# Fitting a nanobody to a Campylobacter transferase domain

How can a binder cover exposed aromatic rings while accommodating the charges around them? That is the problem at this mostly helical site on a Campylobacter 4'-phosphopantetheinyl transferase domain-containing protein. The binder is a 115-residue nanobody. All structures and binding outcomes here are computed, not measured.

Target sequence: MPIKRGEIYLFIGFDAEKFSPKMLSRKERRKQKKYPNLVNSNSFKLSRYLKFKAKKRGKICLSHKENIAVLAISKEKIGVDVEELKQRNFDGVAKFCFNKKESEIYANAKDKMQKFYEIYTAKEAVIKAKNLAFSDLAGVGFDQMQRRYIIINNLFIICLAFKHSKDIIVKFL

Starting nanobody: QLQLVESGGGLVQAGGSMRLSCAASRNIENDYMGWHRQAPGKQRELVAKIFDDRTDYADSVKGRFTISRDNTKNTVYLQMNSLKVEDTAVYYCAALPYRSLDLYWGQGTQVTVSS

Folding the sequences together gives this model.
């Protein structure tokens, strides 16, 4: 089903047990027979469940971690990234991944964990929206596109990257 | 898992050169690789990083140090020229794997520059 140009649908799933093998495409079924361990991960199961249930037509972007998957659908090119909010060596990772402007914003933040993930998820979402490679991560700016953030129970952060202002319709599946 | 083993450190006179090596336990083609150093009483600082063919350096070493890699040997190098006493430190290899937030470190190798 098509969506309106001004809309982004964001589908969010947590429960891999809702997946069943009937949700695979013919191409995916052939791939499963050749590589039978492909369907064992929660992220694979969640991803297939979201694609099966979403029933919206448009340009898609998917992001997943072990216990969450998100599927963004829009009429225009869209990027999405999800990360679990955990303590990490944020300073070390930022030295590899952030440009000078981003490093200054991060260094001056009161909440370094939240700011780190805001910058990182935005950079990943921009890469996906522009169809860039991971090798571009250090060079791409987190602020090159418009962004919206969704934080779920202080456990996950989601960033959507898009070119023009949009209405965001969130669906939990 | 990723294991990193540094080698090539030692004693060198100021103005001299030295090359450090970091052997990785697997293919590193898609990883950010870097060299950090920690001088006595100081915090660990990034010296050089490489991803694909892109390199970047700390201002204090630009023009003197060169990071490179050989993907066929799963090895990253740090060529250090025109060494100064202030370059004395333990040098650590570090890796940030493709789309990972888990930073891996080697054991470190001592570089001592004498005047």
């Amino acid at each position: 089903m098509p969506i309106k140009r001004g809309e982004i649908y964001l589908f969010i799933g947590f429960d891999a047990e809702k997946f069943s093998p009937k949700m695979l495409s013919r191409k995916e079924r052939r791939k499963q027979k050749k590589y039978p361990n492909l369907v064992n991960s929660n992220s694979f199961k969640l991803s297939r469940y979201l694609k099966f249930k979403a029933k919206k037509r448009g340009k898609i972007c998917l992001s997943h971690k072990e216990n969450i998957a998100v599927l963004a659908i829009s009429k225009e090119k869209i990027g999405v990234d999800v990360e679990e909010l955990k303590q990490r060596n944020f300073d070390g990772v930022a030295k590899f991944c952030f440009n000078k402007k981003e490093s200054e914003i991060y260094a001056n933040a009161k909440d370094k964990m939240q700011k780190f993930y805001e910058i990182y998820t935005a950079k990943e979402a921009v890469i996906k929206a522009k169809n860039l490679a991971f090798s571009d991560l250090a060079g791409v700016g987190f602020d090159q596109m418009q962004r919206r953030y969704i934080i779920i129970n202080n456990l996950f952060i989601i960033c959507l990257a898009f070119k023009h202002s949009k209405d965001i319709i969130v669906k939990f599946l | 898992q990723l294991q990193l083993v540094e080698s090539g450190g030692g004693l060198v006179q100021a103005g001299g050169s030295m090359r450090l090596s970091c052997a990785a336990s697997r293919n590193i083609e898609n990883d950010y690789m870097g060299w950090h150093r920690q001088a006595p009483g100081k915090q660990r600082e990034l010296v050089a990083k490489i991803f694909d063919d892109r390199t970047d350096y700390a201002d204090s070493v630009k023009g003197r140090f060169t990071i490179s890699r050989d993907n066929t040997k799963n090895t990253v190098y740090l060529q250090m020229n025109s060494l100064k006493v202030e370059d004395t430190a333990v040098y650590y290899c570090a890796a940030l794997p493709y789309r990972s937030l888990d930073l891996y470190w080697g054991q470190g190798t001592q570089v001592t520059v004498s005047s």

Numbering is sequential along each chain and follows no antibody scheme. Edited residues belong to the binder, and the partners they touch belong to the target. Each variant is built on the template, the best design so far, which begins as the starting nanobody.

## Variant 1

Q: In CDR3, Leu96 touches target Val93 and Phe96, Tyr98 meets Phe134, and Leu101 nestles among Arg88, Phe116, Tyr117 and Tyr120. What are Leu96→Trp, Tyr98→Phe and Leu101→Asp likely to do to binding?

A: Likely diminish it greatly, so the template stays. No reliable bound arrangement emerges. Aspartate may be costly to bury among aromatic rings, and tryptophan may crowd its neighbours.

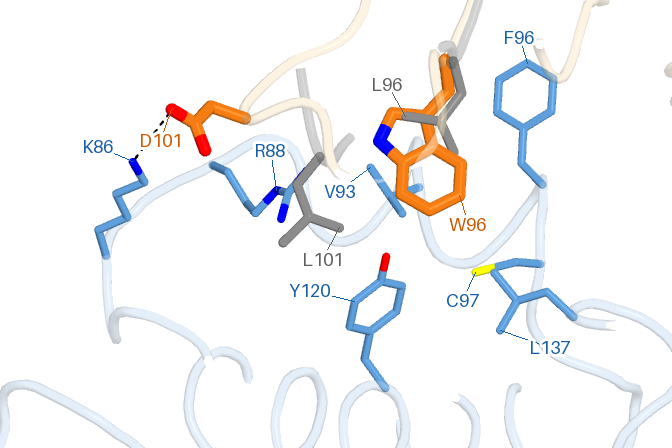
Leu96→Trp and Leu101→Asp near target Arg88, Phe96 and Tyr120, with old side chains gray, new ones orange and target residues blue. Only one of the repeated predictions is pictured each time, with dashes for its possible hydrogen bonds; the text follows the consensus of the predictions, so the two can differ.

## Variant 2

Q: CDR2's Phe51 rests against target Phe134 and Ser135, while Leu96 and Leu103 share Phe96. Would Phe51→Lys, Leu96→Trp and Leu103→Val tighten or loosen the grip?

A: Loosen it sharply, by prediction, and the edits are dropped. The binder cannot be placed with confidence. Resizing both leucines may spoil the fit around target Phe96.

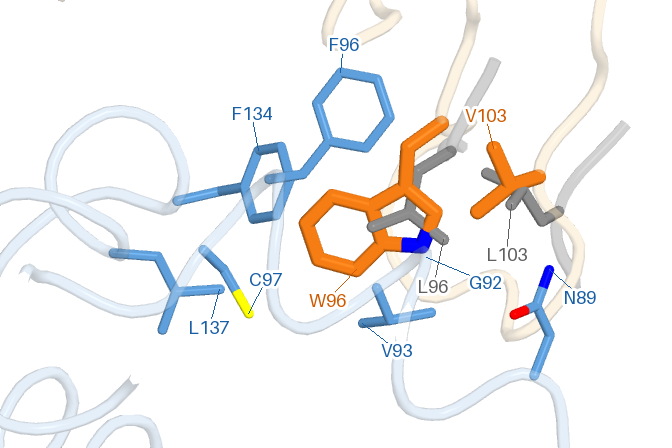
Leu96→Trp and Leu103→Val beside target Asn89, Val93 and Phe96.

## Variant 3

Q: CDR1's Glu29 has no steady partner, whereas Arg54 and Asp102 form salt bridges with target Asp136 and Arg88, respectively. Are Glu29→Arg, Arg54→Asn and Asp102→Pro likely to make the binder stickier?

A: No, likely far less sticky, so the template stands. The bound geometry is uncertain, but neither asparagine nor proline can preserve a salt bridge, which plausibly contributes.

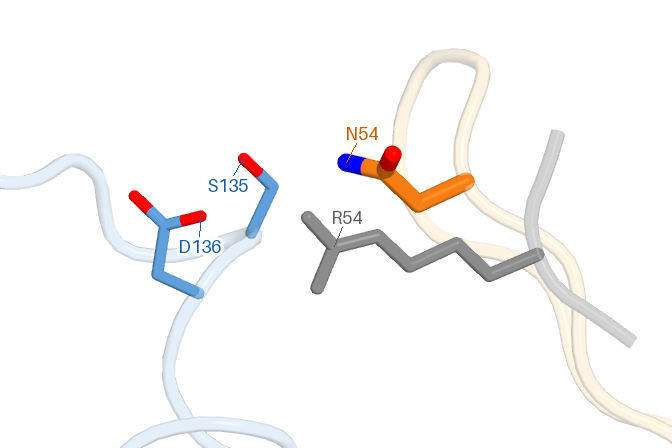
Arg54→Asn near target Ser135 and Asp136.

## Variant 4

Q: Arg54 pairs with target Asp136, Tyr98 contacts Phe134, and Leu103 lies against Asn89, Gly92 and Phe96. I'm considering ordering Arg54→Gln, Tyr98→Val and Leu103→Phe. Does this variant bind better or worse than the template?

A: Much worse, according to the prediction, and it is set aside. No dependable complex emerges. The lost charge, the lost ring or crowding against the target helix could each be responsible.

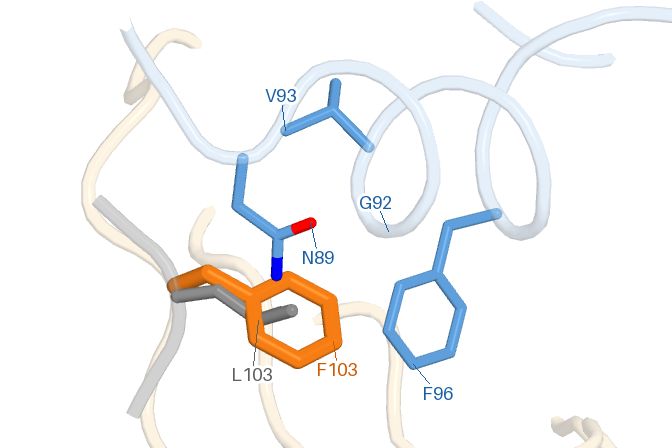
Leu103→Phe beside target Asn89, Gly92, Val93 and Phe96.

## Variant 5

Q: CDR1's Gly34 grazes target Phe96, Tyr98 leans on Phe134, and Leu101 reaches the aromatic cluster around Tyr117. In what direction, if any, would Gly34→Pro, Tyr98→Gly and Leu101→Gly move binding?

A: Steeply downward in the model, leaving the template unchanged. Docking is unresolved. The glycines probably sacrifice buried surface and make CDR3 floppier, while proline may strain the backbone.

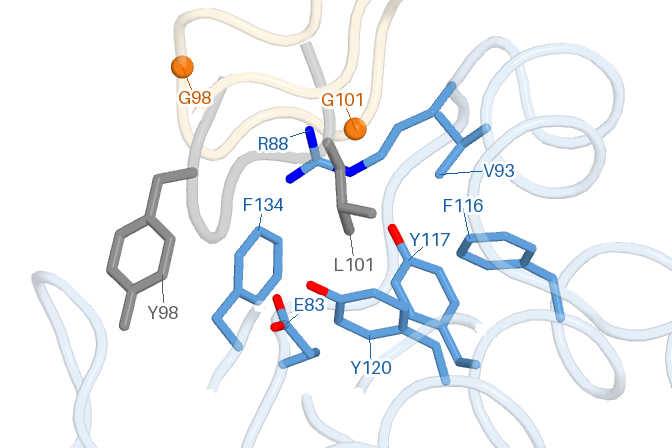
Leu101→Gly and Tyr98→Gly, laid onto the template's pose, near target Phe116, Tyr117, Tyr120 and Phe134.

## Variant 6

Q: Leu96, Tyr98 and Leu101 all touch target rings, including Phe96, Phe134 and Tyr120, respectively. How would you characterise the effect of Leu96→Tyr, Tyr98→Phe and Leu101→Phe?

A: Unfavourable: predicted binding suffers, and the template is kept. Without a trustworthy complex the reason is tentative, but flat rings may fit poorly where branched leucines sit.

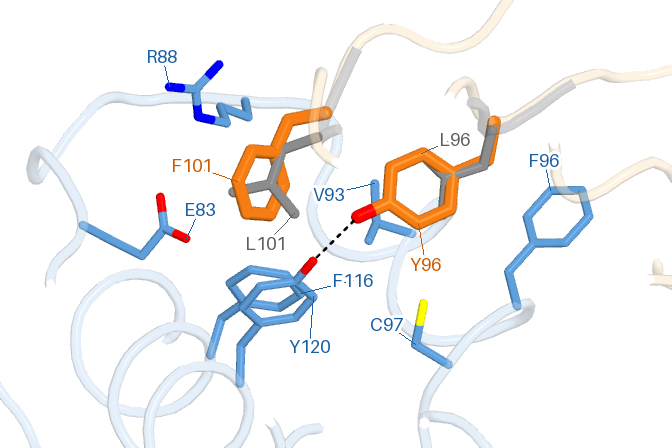
Leu101→Phe and Leu96→Tyr among target Val93, Phe96, Phe116 and Tyr120.

## Variant 7

Q: CDR1's Tyr32 touches target Phe96 and Phe134 and hydrogen-bonds to Ala138's backbone. In CDR2, Lys49 bonds to the backbone of Lys95 and Phe96, and Arg54 pairs with Asp136. What are Tyr32→Ala, Lys49→Asn and Arg54→Leu likely to do to binding?

A: Likely diminish it, so none is retained. The binder's placement is doubtful. These shorter side chains presumably cannot reproduce the original polar links.

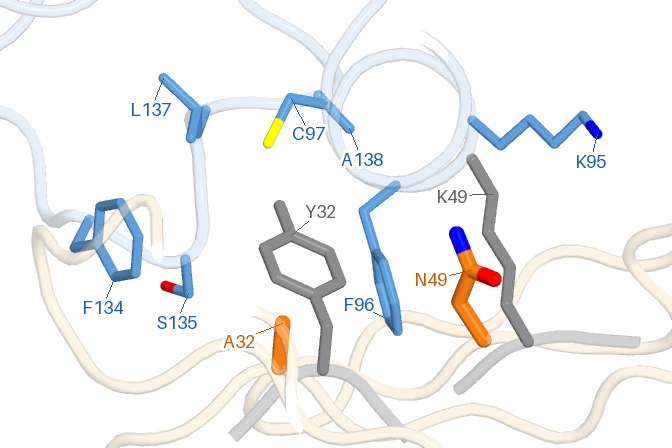
Tyr32→Ala and Lys49→Asn near target Lys95, Phe96, Phe134 and Ala138.

## Variant 8

Q: CDR1's Met33 brushes target Phe96. In CDR2, Phe51 contacts Phe134 and Ser135, and Asp52 has no lasting partner. Would Met33→Val, Phe51→Val and Asp52→Arg tighten or loosen the grip?

A: Tighten it greatly, by prediction, and this variant becomes the template. Val33 still only brushes Phe96, while Val51 and Arg52 both rest on Ser135. Binder Tyr32 gains a hydrogen bond to Ser135's backbone, and binder Leu101 now reaches Glu83.

The smaller residue at 51 may let the loops settle differently, and reversing the charge at 52 may suit a surface bearing target Asp136. No single edit can be credited.

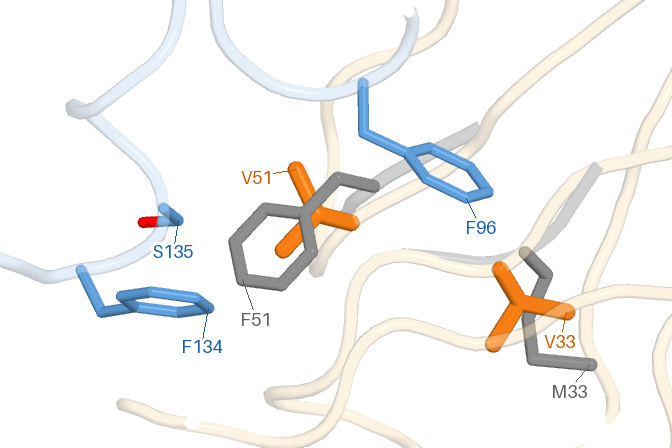
Phe51→Val and Met33→Val with target Phe96, Phe134 and Ser135.

## Variant 9

Q: CDR1's Asn30 skims target Phe134, Arg52 meets Ser135, and Leu101 touches Glu83, Arg88 and the aromatic cluster. Are Asn30→Phe, Arg52→Thr and Leu101→Ile likely to make the binder stickier?

A: No, likely about unchanged, so the template stays. Phe30 and Thr52 make only glancing contact. Ile101 keeps Arg88, Tyr117 and Tyr120 but loses Glu83 and Phe116, and binder Lys49 loses its bond to Lys95. The contacts do not explain why these losses cost so little.

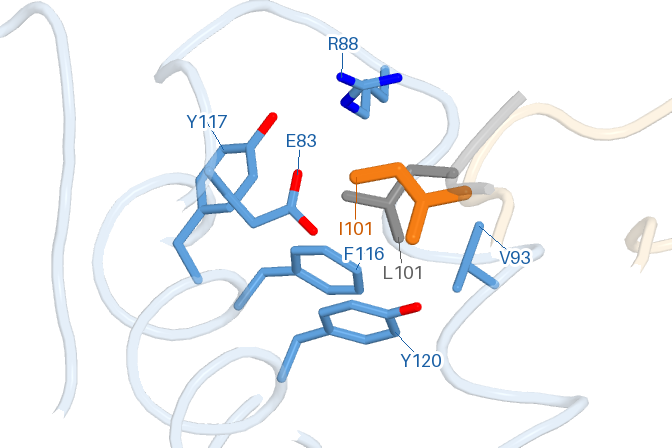
Leu101→Ile among target Glu83, Arg88, Phe116, Tyr117 and Tyr120.

## Variant 10

Q: Asn30 and Val33 lightly touch target Phe134 and Phe96, respectively, and Val51 sits against Ser135. If I order Asn30→Leu, Val33→Met and Val51→Tyr, should I expect better or worse binding?

A: Neither; predicted binding is about the same, and the template holds. Met33 remains peripheral, Leu30 engages Phe134, and Tyr51 contacts Phe134 and Asp136, bonding to Phe134's backbone. Binder Tyr32 leaves Phe134 and trades hydrogen bonds with Ser135 and Ala138 for others with Asp136 and Leu137. Gains and losses may cancel.

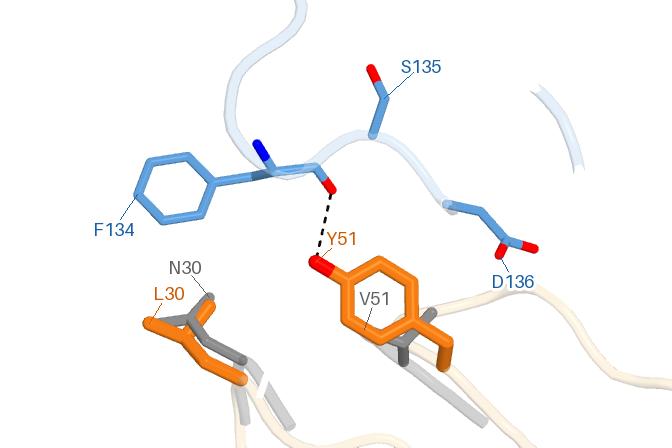
Val51→Tyr and Asn30→Leu beside target Phe134, Ser135 and Asp136.

## Variant 11

Q: Asn30 grazes target Phe134, Val51 contacts Ser135, and Asp102 pairs with Arg88. In what direction, if any, would Asn30→Leu, Val51→Leu and Asp102→Tyr move binding?

A: Far downward, as computed, so the edits are discarded. The leucines keep much the same contacts, but Tyr102 finds no steady partner. Binder Tyr32 also loses its bond to Ser135, and binder Leu101 leaves Glu83. The missing salt bridge is a likely contributor.

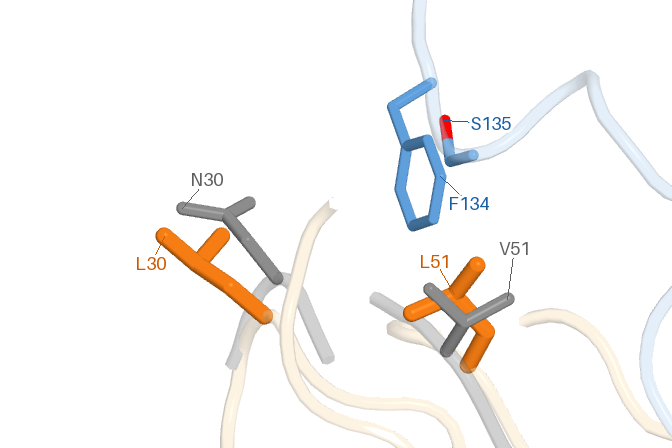
Val51→Leu and Asn30→Leu near target Phe134 and Ser135.

## Variant 12

Q: Val51 and Arg52 share target Ser135, while Leu96 lies against Val93 and Phe96. How would you characterise the effect of Val51→Tyr, Arg52→Phe and Leu96→Ile?

A: Strongly unfavourable for predicted binding, and the template remains. No convincing binding mode appears. Because Tyr51 is tolerated in variant 10, suspicion falls on Phe52, perhaps crowding that tyrosine, or on Ile96, which branches closer to the backbone than leucine.

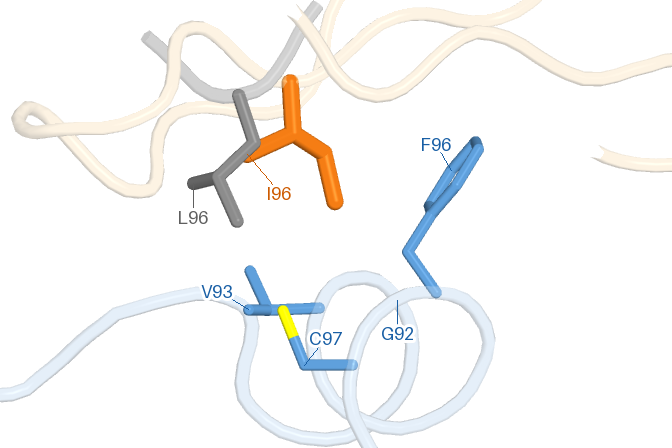
Leu96→Ile beside target Gly92, Val93, Phe96 and Cys97.

## Variant 13

Q: Asn30 skims target Phe134, and Arg54 pairs with Asp136. CDR3's Arg99 contacts Phe134 and forms a salt bridge with Glu124, close to positively charged Lys128. What are Asn30→Gly, Arg54→Lys and Arg99→Gly likely to do to binding?

A: Likely enhance it, and all three edits enter the template. Lys54 preserves the Asp136 salt bridge, both glycines just brush Phe134, and binder Tyr32 gains a hydrogen bond to Phe134's backbone. That bond and relief from repulsion by Lys128 may outweigh losing Glu124, though the edits' contributions cannot be separated.

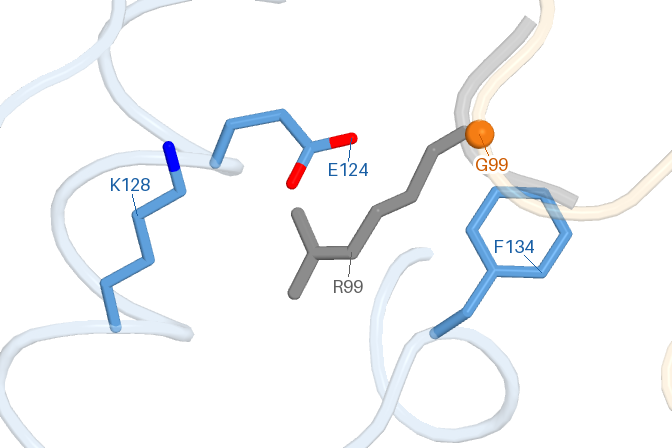
Arg99→Gly near target Glu124, Lys128 and Phe134.

## Variant 14

Q: Tyr32 touches target Phe96 and bonds to the backbone of Phe134, Ser135 and Ala138. Val33 and Gly99 graze Phe96 and Phe134, respectively. Would Tyr32→Trp, Val33→Ile and Gly99→Lys tighten or loosen the grip?

A: Loosen it, in the model, so the template is unchanged. Ile33 stays marginal and Lys99 leans on Phe134. Trp32 keeps the nonpolar contacts but loses the backbone hydrogen bonds, suggesting that tyrosine's hydroxyl matters more than extra ring area.

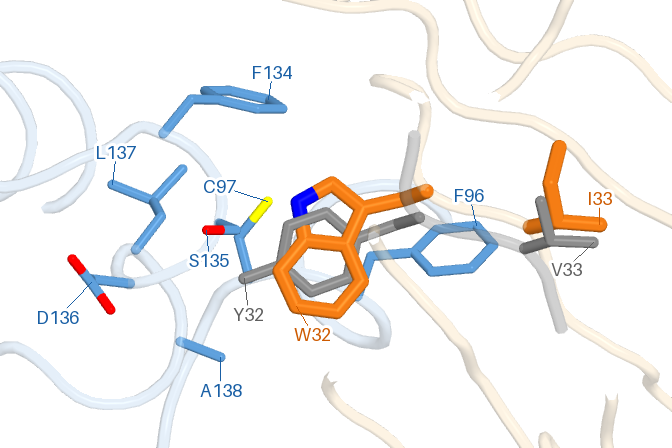
Tyr32→Trp and Val33→Ile with target Phe96, Phe134, Ser135 and Ala138.

## Variant 15

Q: Val33 brushes target Phe96, Tyr98 rests on Phe134, and Asp102 pairs with Arg88. Are Val33→Leu, Tyr98→Thr and Asp102→Leu likely to make the binder stickier?

A: No, likely much less sticky, and the template stays. Leu33 and Thr98 keep the same partners, but Leu102 scarcely reaches Arg88. Elsewhere in the binder, Arg52 gains a hydrogen bond to Ser135, Tyr32 loses its bond to Phe134, and Lys54 loses its pairing with Asp136. The broken salt bridges plausibly explain much of the decline.

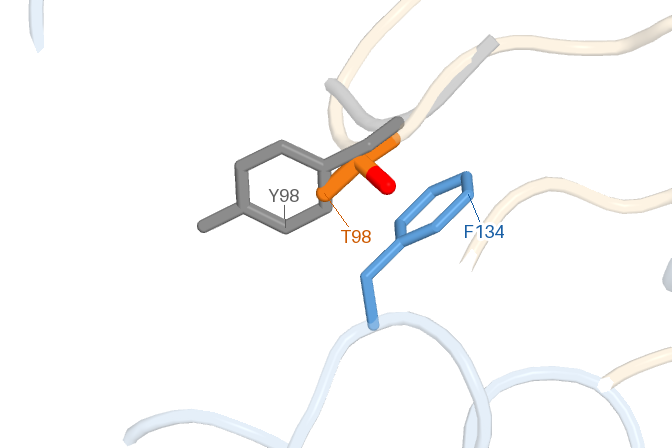
Tyr98→Thr beside target Phe134.

## What this target wants

The best design is variant 13, predicted to bind far better than the start. It carries Asn30→Gly, Met33→Val, Phe51→Val, Asp52→Arg, Arg54→Lys and Arg99→Gly.

Final sequence: QLQLVESGGGLVQAGGSMRLSCAASRNIEGDYVGWHRQAPGKQRELVAKIVRDKTDYADSVKGRFTISRDNTKNTVYLQMNSLKVEDTAVYYCAALPYGSLDLYWGQGTQVTVSS

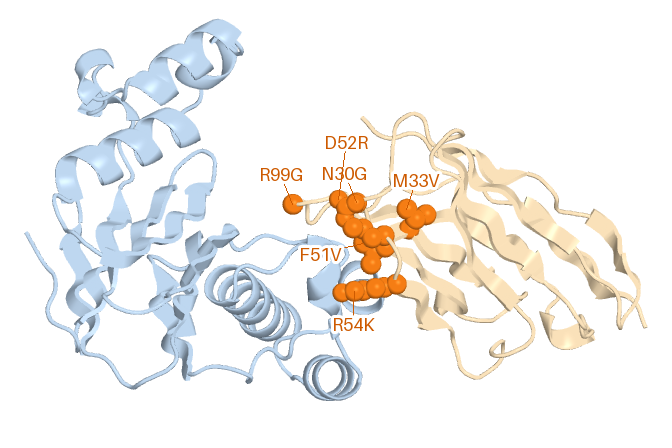
The final complex, with the target pale blue, the binder pale orange and side chains that differ from the start as orange spheres.

Because edits always come in groups, preferences at single positions are inferences. The predictions favor an aliphatic core in CDR3: Leu96 and Leu103 around target Val93 and Phe96, and leucine or perhaps isoleucine at 101 against target Tyr117 and Tyr120. Binder Tyr32 and Tyr98 cover target Phe134, while binder Tyr32 and Lys49 supply hydrogen bonds to the target backbone.

Around that core, they favor complementary charges: Asp102 facing target Arg88, and lysine or arginine at 54 facing target Asp136. Binder positions 30, 33, 51, 52 and 99 offer room for adjustment, with Val51, Arg52 and Gly99 in the best combination.

The predictions argue against neutralising either salt bridge, replacing Tyr32 or Tyr98, reshaping Leu96 or Leu103, or putting aspartate, glycine or phenylalanine at 101.